The target was the Death on curing protein (Doc toxin) from Desulfovibrionales.

Target sequence: MKRYALEITVHAQDDLGDIGEYIESRDGEEQAHAVLDSLLEAVHSLQSLPERGNHPPEMKRLGLTGVRELHVMSYRVLYQIAAGTVYVVAFISARRDVQAQLSERLLR

Starting minibinder sequence: DPRGLIARLIYSVRRVQRQAKTDDRQPEKLEREARRLIRIIEDNRDKLPPRGAVDRLLSTLRDLAARLRRIRRRRR

In silico complex, binder last:
Amino acid sequence: MKRYALEITVHAQDDLGDIGEYIESRDGEEQAHAVLDSLLEAVHSLQSLPERGNHPPEMKRLGLTGVRELHVMSYRVLYQIAAGTVYVVAFISARRDVQAQLSERLLR
Amino acid sequence: DPRGLIARLIYSVRRVQRQAKTDDRQPEKLEREARRLIRIIEDNRDKLPPRGAVDRLLSTLRDLAARLRRIRRRRR
């Protein structure tokens, strides 16, 4: 079974910070840590079988098939696969539109 | 452990930055926290991703610690 390298982009790191701050304000520090740990557990799982993630429907409608996602708790983990590496490009709320969130990160 | 450490560090650094901006700042406490986070990063450098994210966190923390130290000195 192929094991992929893993990278978390600067934008995705900023998303993790935003999520941590949001959860802390709502549910406290311990819950923020638990959510961040769950997101990173899912991220590390992508080193195996990363093609199992579906394409976001809103991106498929635009013909953009290079982005995949996993759903973790109330979040979508968005990533791309290139040259033996998984690039995590965003963490967004499951209710948010991926197209709007990624328009400046991927379309170049 | 180390797999979630980068995410928790990102969150912790942003928390210190936010607290340093409020009107009820505690510069001694915040400087100690910034220095603690620097030590955690340096002690775990080999377990953190090699991309520029770690360097960005260190630069942020070092700038905060220097600013907070200047605030402390003016109060003496």

However plausible they look, all structures and binding effects here were computed, not measured.

## Candidate 1

With R to A at position 14, the binder was predicted to underperform the starting design. In the binder's first helix, R14 had lain against target G17 and formed salt bridges with D18 and E21. Alanine offered this acidic patch neither charge nor a hydrogen bond, but the variant could not be placed reliably, so the cause remained uncertain.

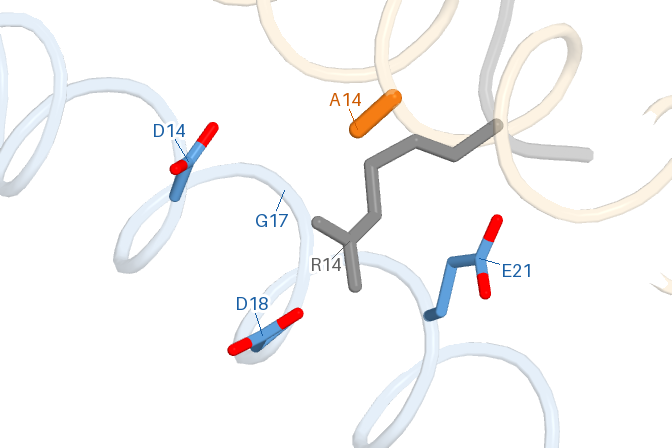
R to A at position 14 beside target G17, D18 and E21, with the old side chain gray, the new one orange and target residues blue. Only one of the repeated predictions is pictured each time, with dashes for its possible hydrogen bonds; the description keeps to bonds found in a majority of the models.

## Candidate 2

Two edits were made together, S to K at position 12 and R to S at position 14, and the predicted outcome was a large improvement in binding. Binder S12 had lacked a consistent partner, whereas K12 formed a salt bridge with target E29. S14 gave up arginine's salt bridges but stayed against target G17 and hydrogen-bonded to E21. Nearby, binder R8 gained a hydrogen bond to target H33, while binder R18 lost its bridge to target E24. Neither edit could be credited alone, and both were carried into the new running best.

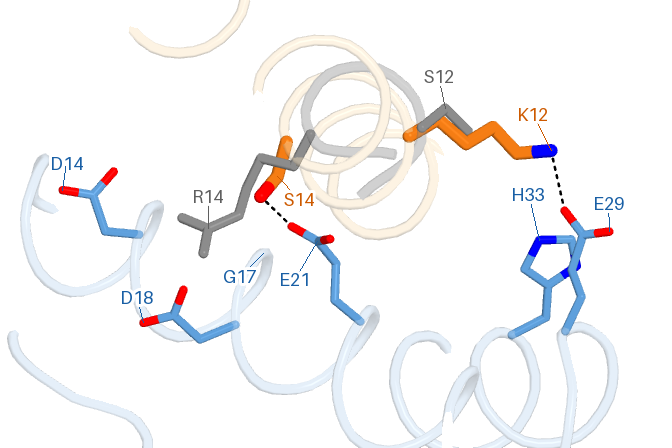
S to K at position 12 and R to S at position 14, with target G17, D18, E21, E29 and H33.

## Candidate 3

When R to M at position 51 was introduced, the computed verdict was a large impairment of binding. R51, in the binder's third helix, had no lasting contact with the target. Methionine settled against the target strand at L6, E7 and I8, and neighboring binder residues gained hydrogen bonds there. However, binder R56 lost its salt bridge to target D14, and binder A7 left target L16. The new contacts may have drawn the binder away from more valuable ones.

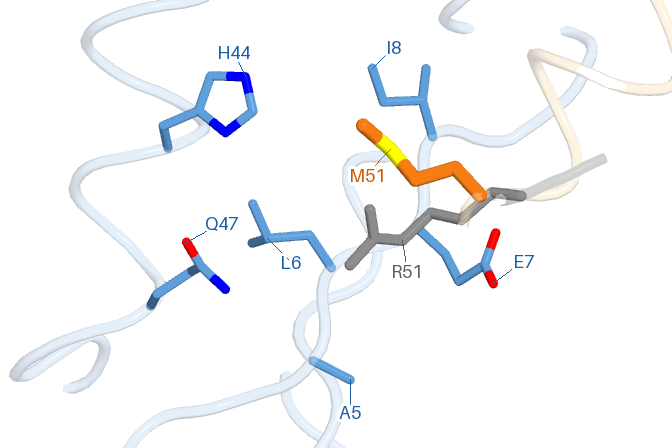
R to M at position 51, with target L6, E7 and I8.

## Candidate 4

G to I at position 4 was expected to raise affinity for the target. Glycine, early in the first helix, had only grazed target D37 and L40. Isoleucine rested against both and reached E41, probably filling empty space with a nonpolar side chain suited to L40. Binder K12 also gained a hydrogen bond to target H33. The edit joined the running best.

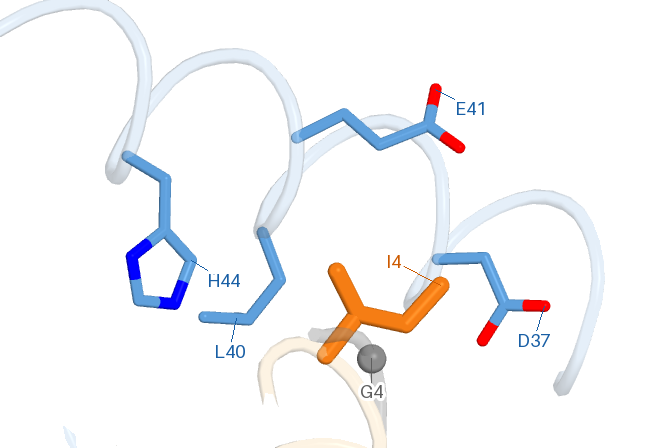
G to I at position 4, with target D37, L40, E41 and H44.

## Candidate 5

R to E at position 8 and R to K at position 15 left the modelled hold on the target much looser than the running best's. Binder R8 had hydrogen-bonded to target H33 and paired with D37, while binder R15 had bridged target E24 and E29. No dependable structure emerged. A negative charge facing D37 was the likelier problem, though lysine's shorter reach could also have mattered.

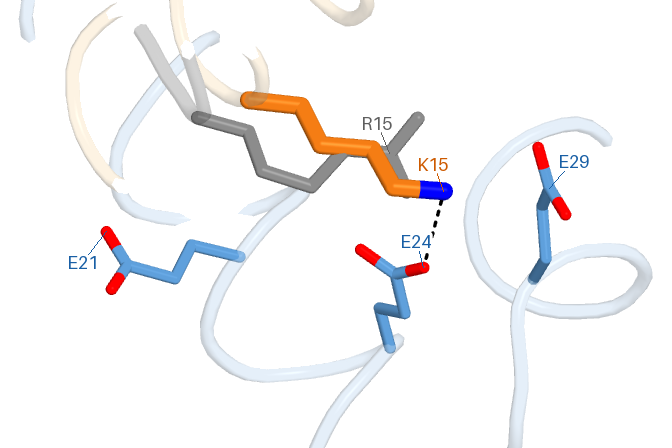
R to K at position 15, with target E21, E24 and E29.

## Candidate 6

With R to K at position 18 and G to K at position 52 included, the binder was predicted to fall far behind the running best. K18 kept arginine's salt bridge to target E21, and K52 added contact with target E7. Meanwhile, the binder lost R56's bridge to target D14, Y11's contact with target A32 and S14's with target G17. This suggested a shifted fit, for which neither edit could be singled out.

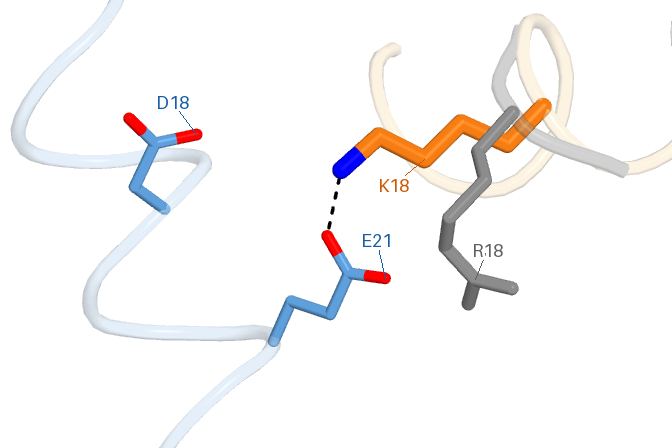
R to K at position 18, with target D18 and E21.

## Candidate 7

The next edit was R to Q at position 56, and the computed result was a decline in binding. From the third helix, R56 had touched target V10, hydrogen-bonded to Q13 and formed a salt bridge with D14. The shorter, neutral glutamine kept only the V10 contact, suggesting that arginine's charged tip mattered.

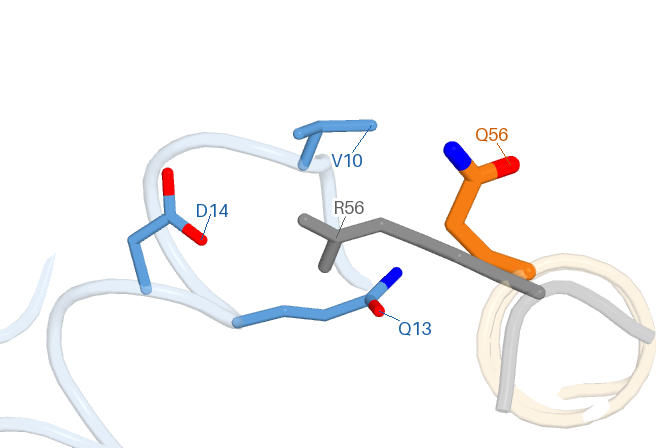
R to Q at position 56, with target V10, Q13 and D14.

## Candidate 8

Once Y to F at position 11 was introduced, the prediction was for impaired binding. Binder Y11 had lain between two target helices, meeting G20, E21 and E24 on one and E29, A32, H33 and L36 on the other. Phenylalanine preserved most of this, but lost the E29 contact and had no hydroxyl to bond with E24. Binder K12 also lost its hydrogen bond to target H33. The hydroxyl seemed to help anchor the ring.

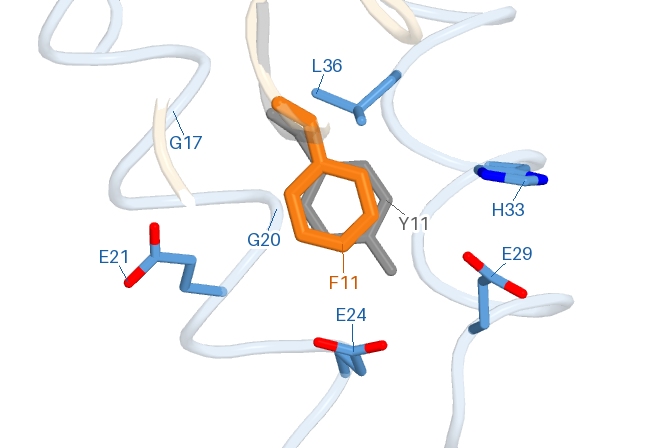
Y to F at position 11, with target G20, E21, E24, E29, H33 and L36.

## Candidate 9

P to E at position 49 was expected to increase affinity. Neither residue, in the loop before the binder's third helix, made sustained contact with the target, so the contacts did not explain the gain. A change in the loop's shape or charge was possible. The edit was kept in the running best.

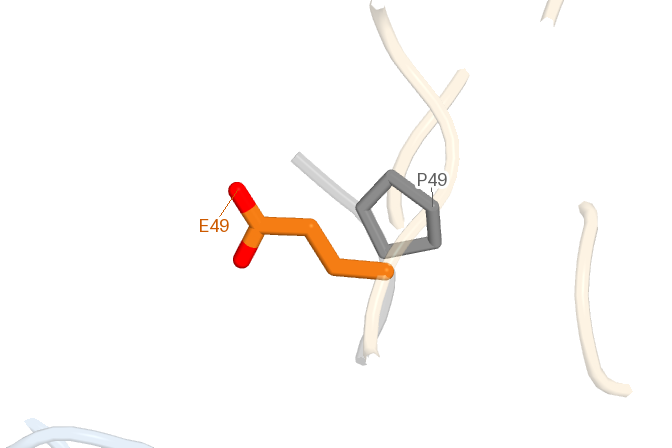
P to E at position 49, with no target residue close enough to be drawn.

## Candidate 10

I to V at position 4, together with I to E at position 10, left the predicted grip far weaker than the running best's. Binder I4 had covered target D37, L40 and E41, and binder I10 had leaned on target Q13 and L16. The variant's position on the target was unresolved. Placing a charge against nonpolar L16 was plausibly costlier than trimming isoleucine to valine, but the two were not separated.

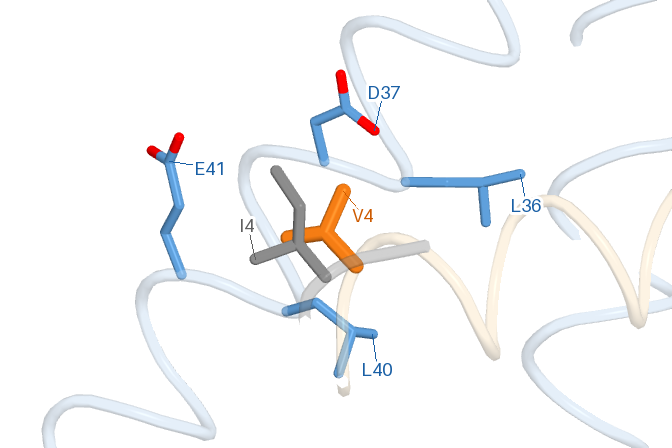
I to V at position 4, laid onto the earlier design's pose, with target L36, D37, L40 and E41.

## Candidate 11

With G to M at position 52, the binder was predicted to track the running best closely. Glycine had no regular partner and methionine only brushed target E7, so this third-helix position appeared to have room but little to grip. The edit was not kept.

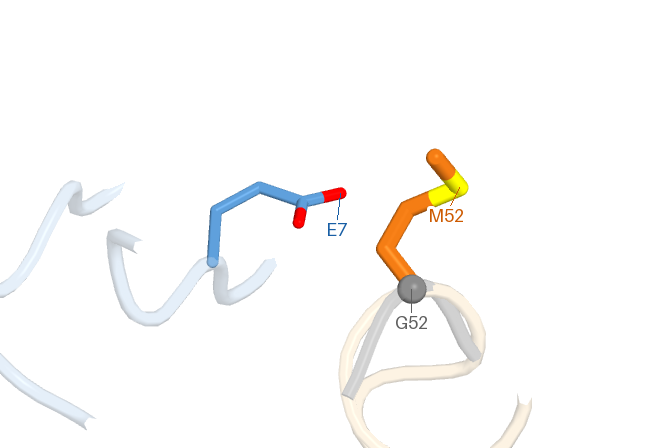
G to M at position 52, with target E7.

## Candidate 12

The loop received P to S at position 50, and modelled binding declined. Binder P50 had sat against target E7 and I8. Serine stayed against E7 and made hydrogen bonds to it and to the I8 backbone. These apparently did not make up for proline's nonpolar surface or its stiffening of the loop.

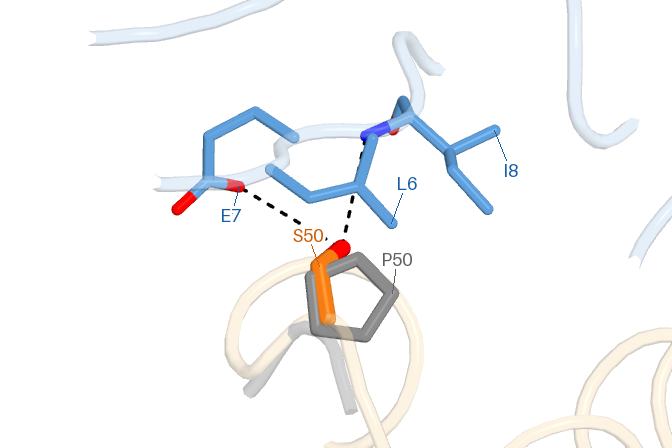
P to S at position 50, with target L6, E7 and I8.

## Candidate 13

When K to F at position 12 was introduced, the computed verdict was a severe impairment. Binder K12 had formed a salt bridge with target E29 and a hydrogen bond with H33. Phenylalanine merely rested against H33, and binder R8 lost its own hydrogen bond to that residue. This polar edge of the site seemed better served by a charged amine than by a ring.

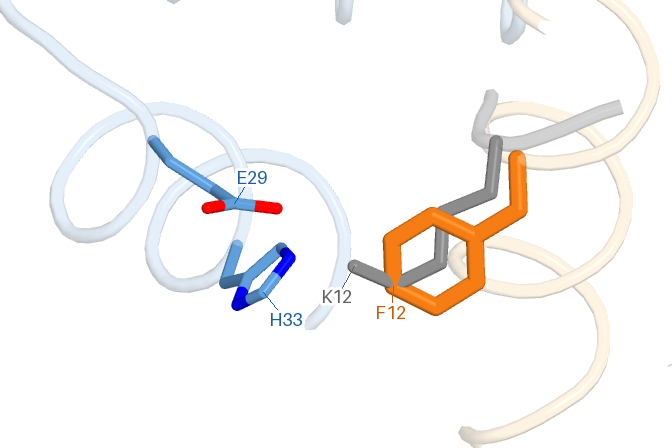
K to F at position 12, with target E29 and H33.

## Candidate 14

R to L at position 56 was expected to lower affinity sharply. Leucine could replace neither the hydrogen bond to target Q13 nor the salt bridge to D14, and only skimmed V10 and Q13. Binder A7, Y11 and A53 also lost contacts. The drop exceeded glutamine's, consistent with a need for reach and polarity as well as charge.

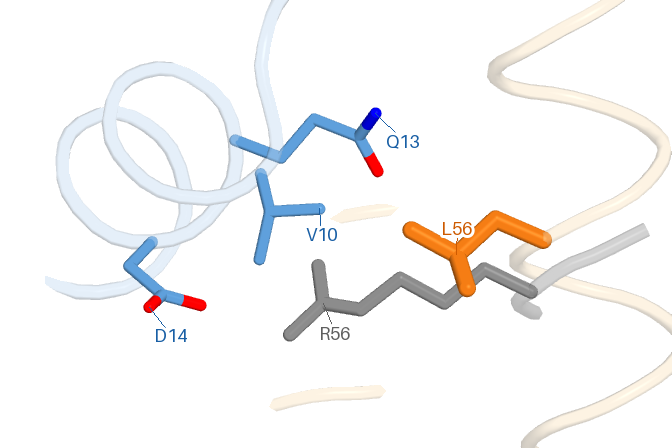
R to L at position 56, with target V10, Q13 and D14.

## Candidate 15

Y to T at position 11 left the modelled hold far looser than the running best's. Threonine reached only target G20 and E21, abandoning the helix that carries A32, H33 and L36, along with the E24 hydrogen bond. Binder R15 also lost its bridge to target E29. Since phenylalanine had cost less, the ring's span across both helices probably mattered more than the hydroxyl.

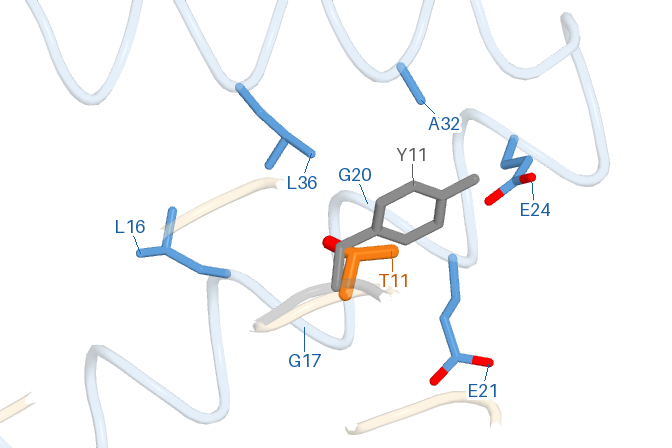
Y to T at position 11, with target G20, E21, E24, A32 and L36.

## Candidate 16

With A to M at position 7, the binder was predicted to perform far below the running best. In the first helix, A7 had nestled against target L16, L36 and L40. Methionine suited these leucines chemically but was probably too large for the space, although no trustworthy structure was obtained to confirm this.

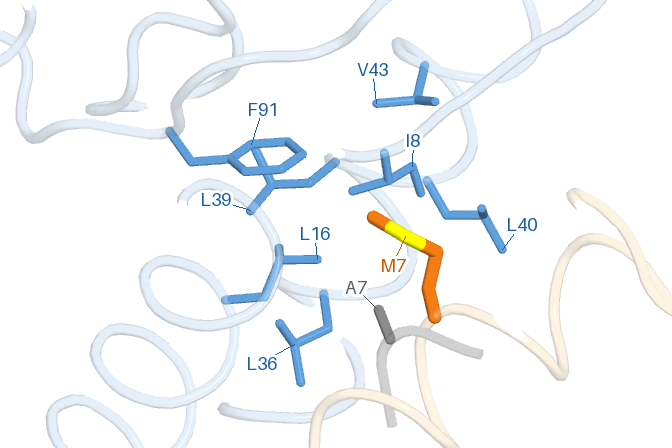
A to M at position 7, with target L16, L36 and L40.

## Candidate 17

The same site received A to G at position 7, and predicted binding was essentially unchanged. Glycine lost contact with target L16 and only lightly met L36 and L40. Smallness therefore seemed more important than the methyl group's contacts. The running best retained alanine.

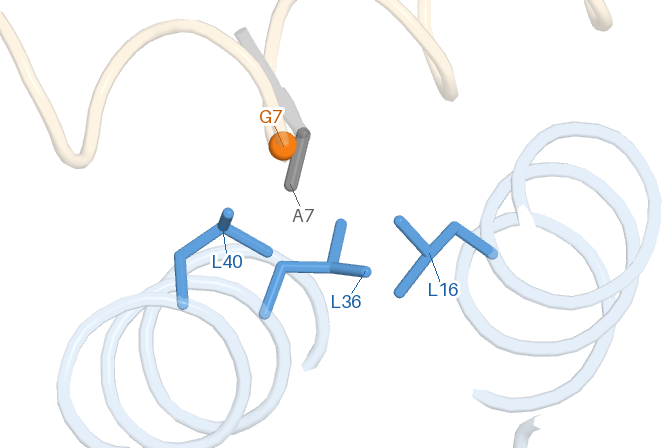
A to G at position 7, with target L16, L36 and L40.

## Candidate 18

When A to Y at position 7 and R to N at position 15 were introduced, the prediction was a large impairment. The binder could not be positioned with confidence. Tyrosine probably crowded the target leucines, as methionine seemed to, while the short, neutral asparagine could not reproduce R15's salt bridges to target E24 and E29. Either edit could have contributed.

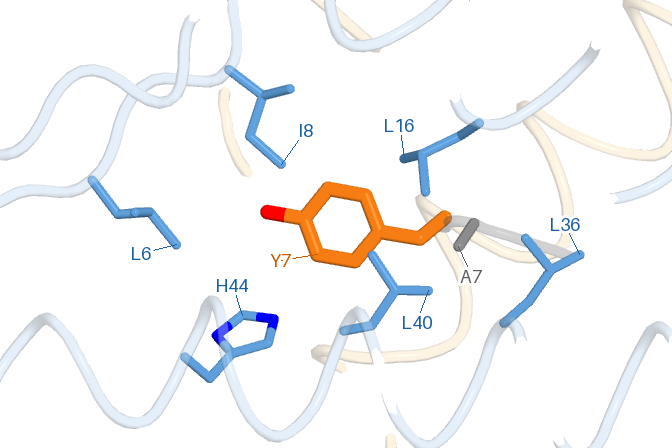
A to Y at position 7, with target L16, L36 and L40.

## Candidate 19

R to K at position 51 was expected to leave affinity about the same. Like arginine, lysine stayed clear of the target, though binder P50 gained contact with target L6. Beside the methionine result, this suggested that a charged, outward-facing residue suited the position. The edit was not retained.

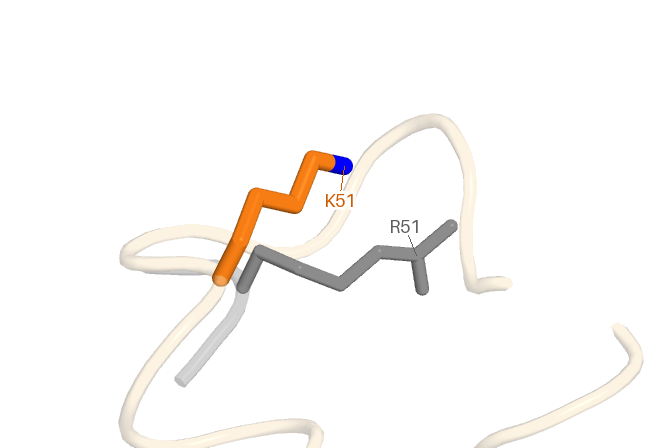
R to K at position 51, with no target residue close enough to be drawn.

## The overall best design

Candidate 9 was the overall best, combining G to I at position 4, S to K at position 12, R to S at position 14 and P to E at position 49. It was predicted to bind far better than the starting design, with a confidently modelled interface.

Final sequence: DPRILIARLIYKVSRVQRQAKTDDRQPEKLEREARRLIRIIEDNRDKLEPRGAVDRLLSTLRDLAARLRRIRRRRR

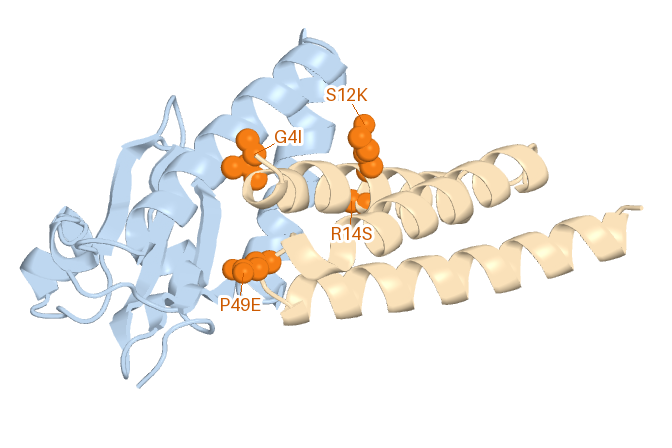
The final complex, with the target pale blue, the binder pale orange and side chains that differ from the start as orange spheres.

## What the target wanted

The predictions favored a first helix that matched the target's nonpolar patch closely in size: isoleucine at binder position 4 against target L40, and alanine or glycine at position 7 facing target L16, L36 and L40. Tyrosine at position 11 spanned the two target helices and bonded to E24. I10 lay against target L16, but was changed only alongside another edit.

Around this core, the predictions favored positive side chains facing acidic ones, most clearly binder K12 at target E29 and binder R56 at target D14. Binder R8, R15 and R18 paired with target D37, E24/E29 and E21, respectively, though their separate contributions were not isolated. Serine at position 14 was favored in combination with K12. Near the third helix, proline suited position 50, arginine or lysine suited 51, and glutamate at 49 helped without touching the target.

The predictions argued against bulk at position 7, loss of the ring or hydroxyl at 11, alanine at 14 in the starting design, and nonpolar replacements at 12, 51 or 56. Extra contacts with the target's L6 to I8 strand brought no predicted gain, and designs that added them while losing the salt bridge to target D14 fared much worse.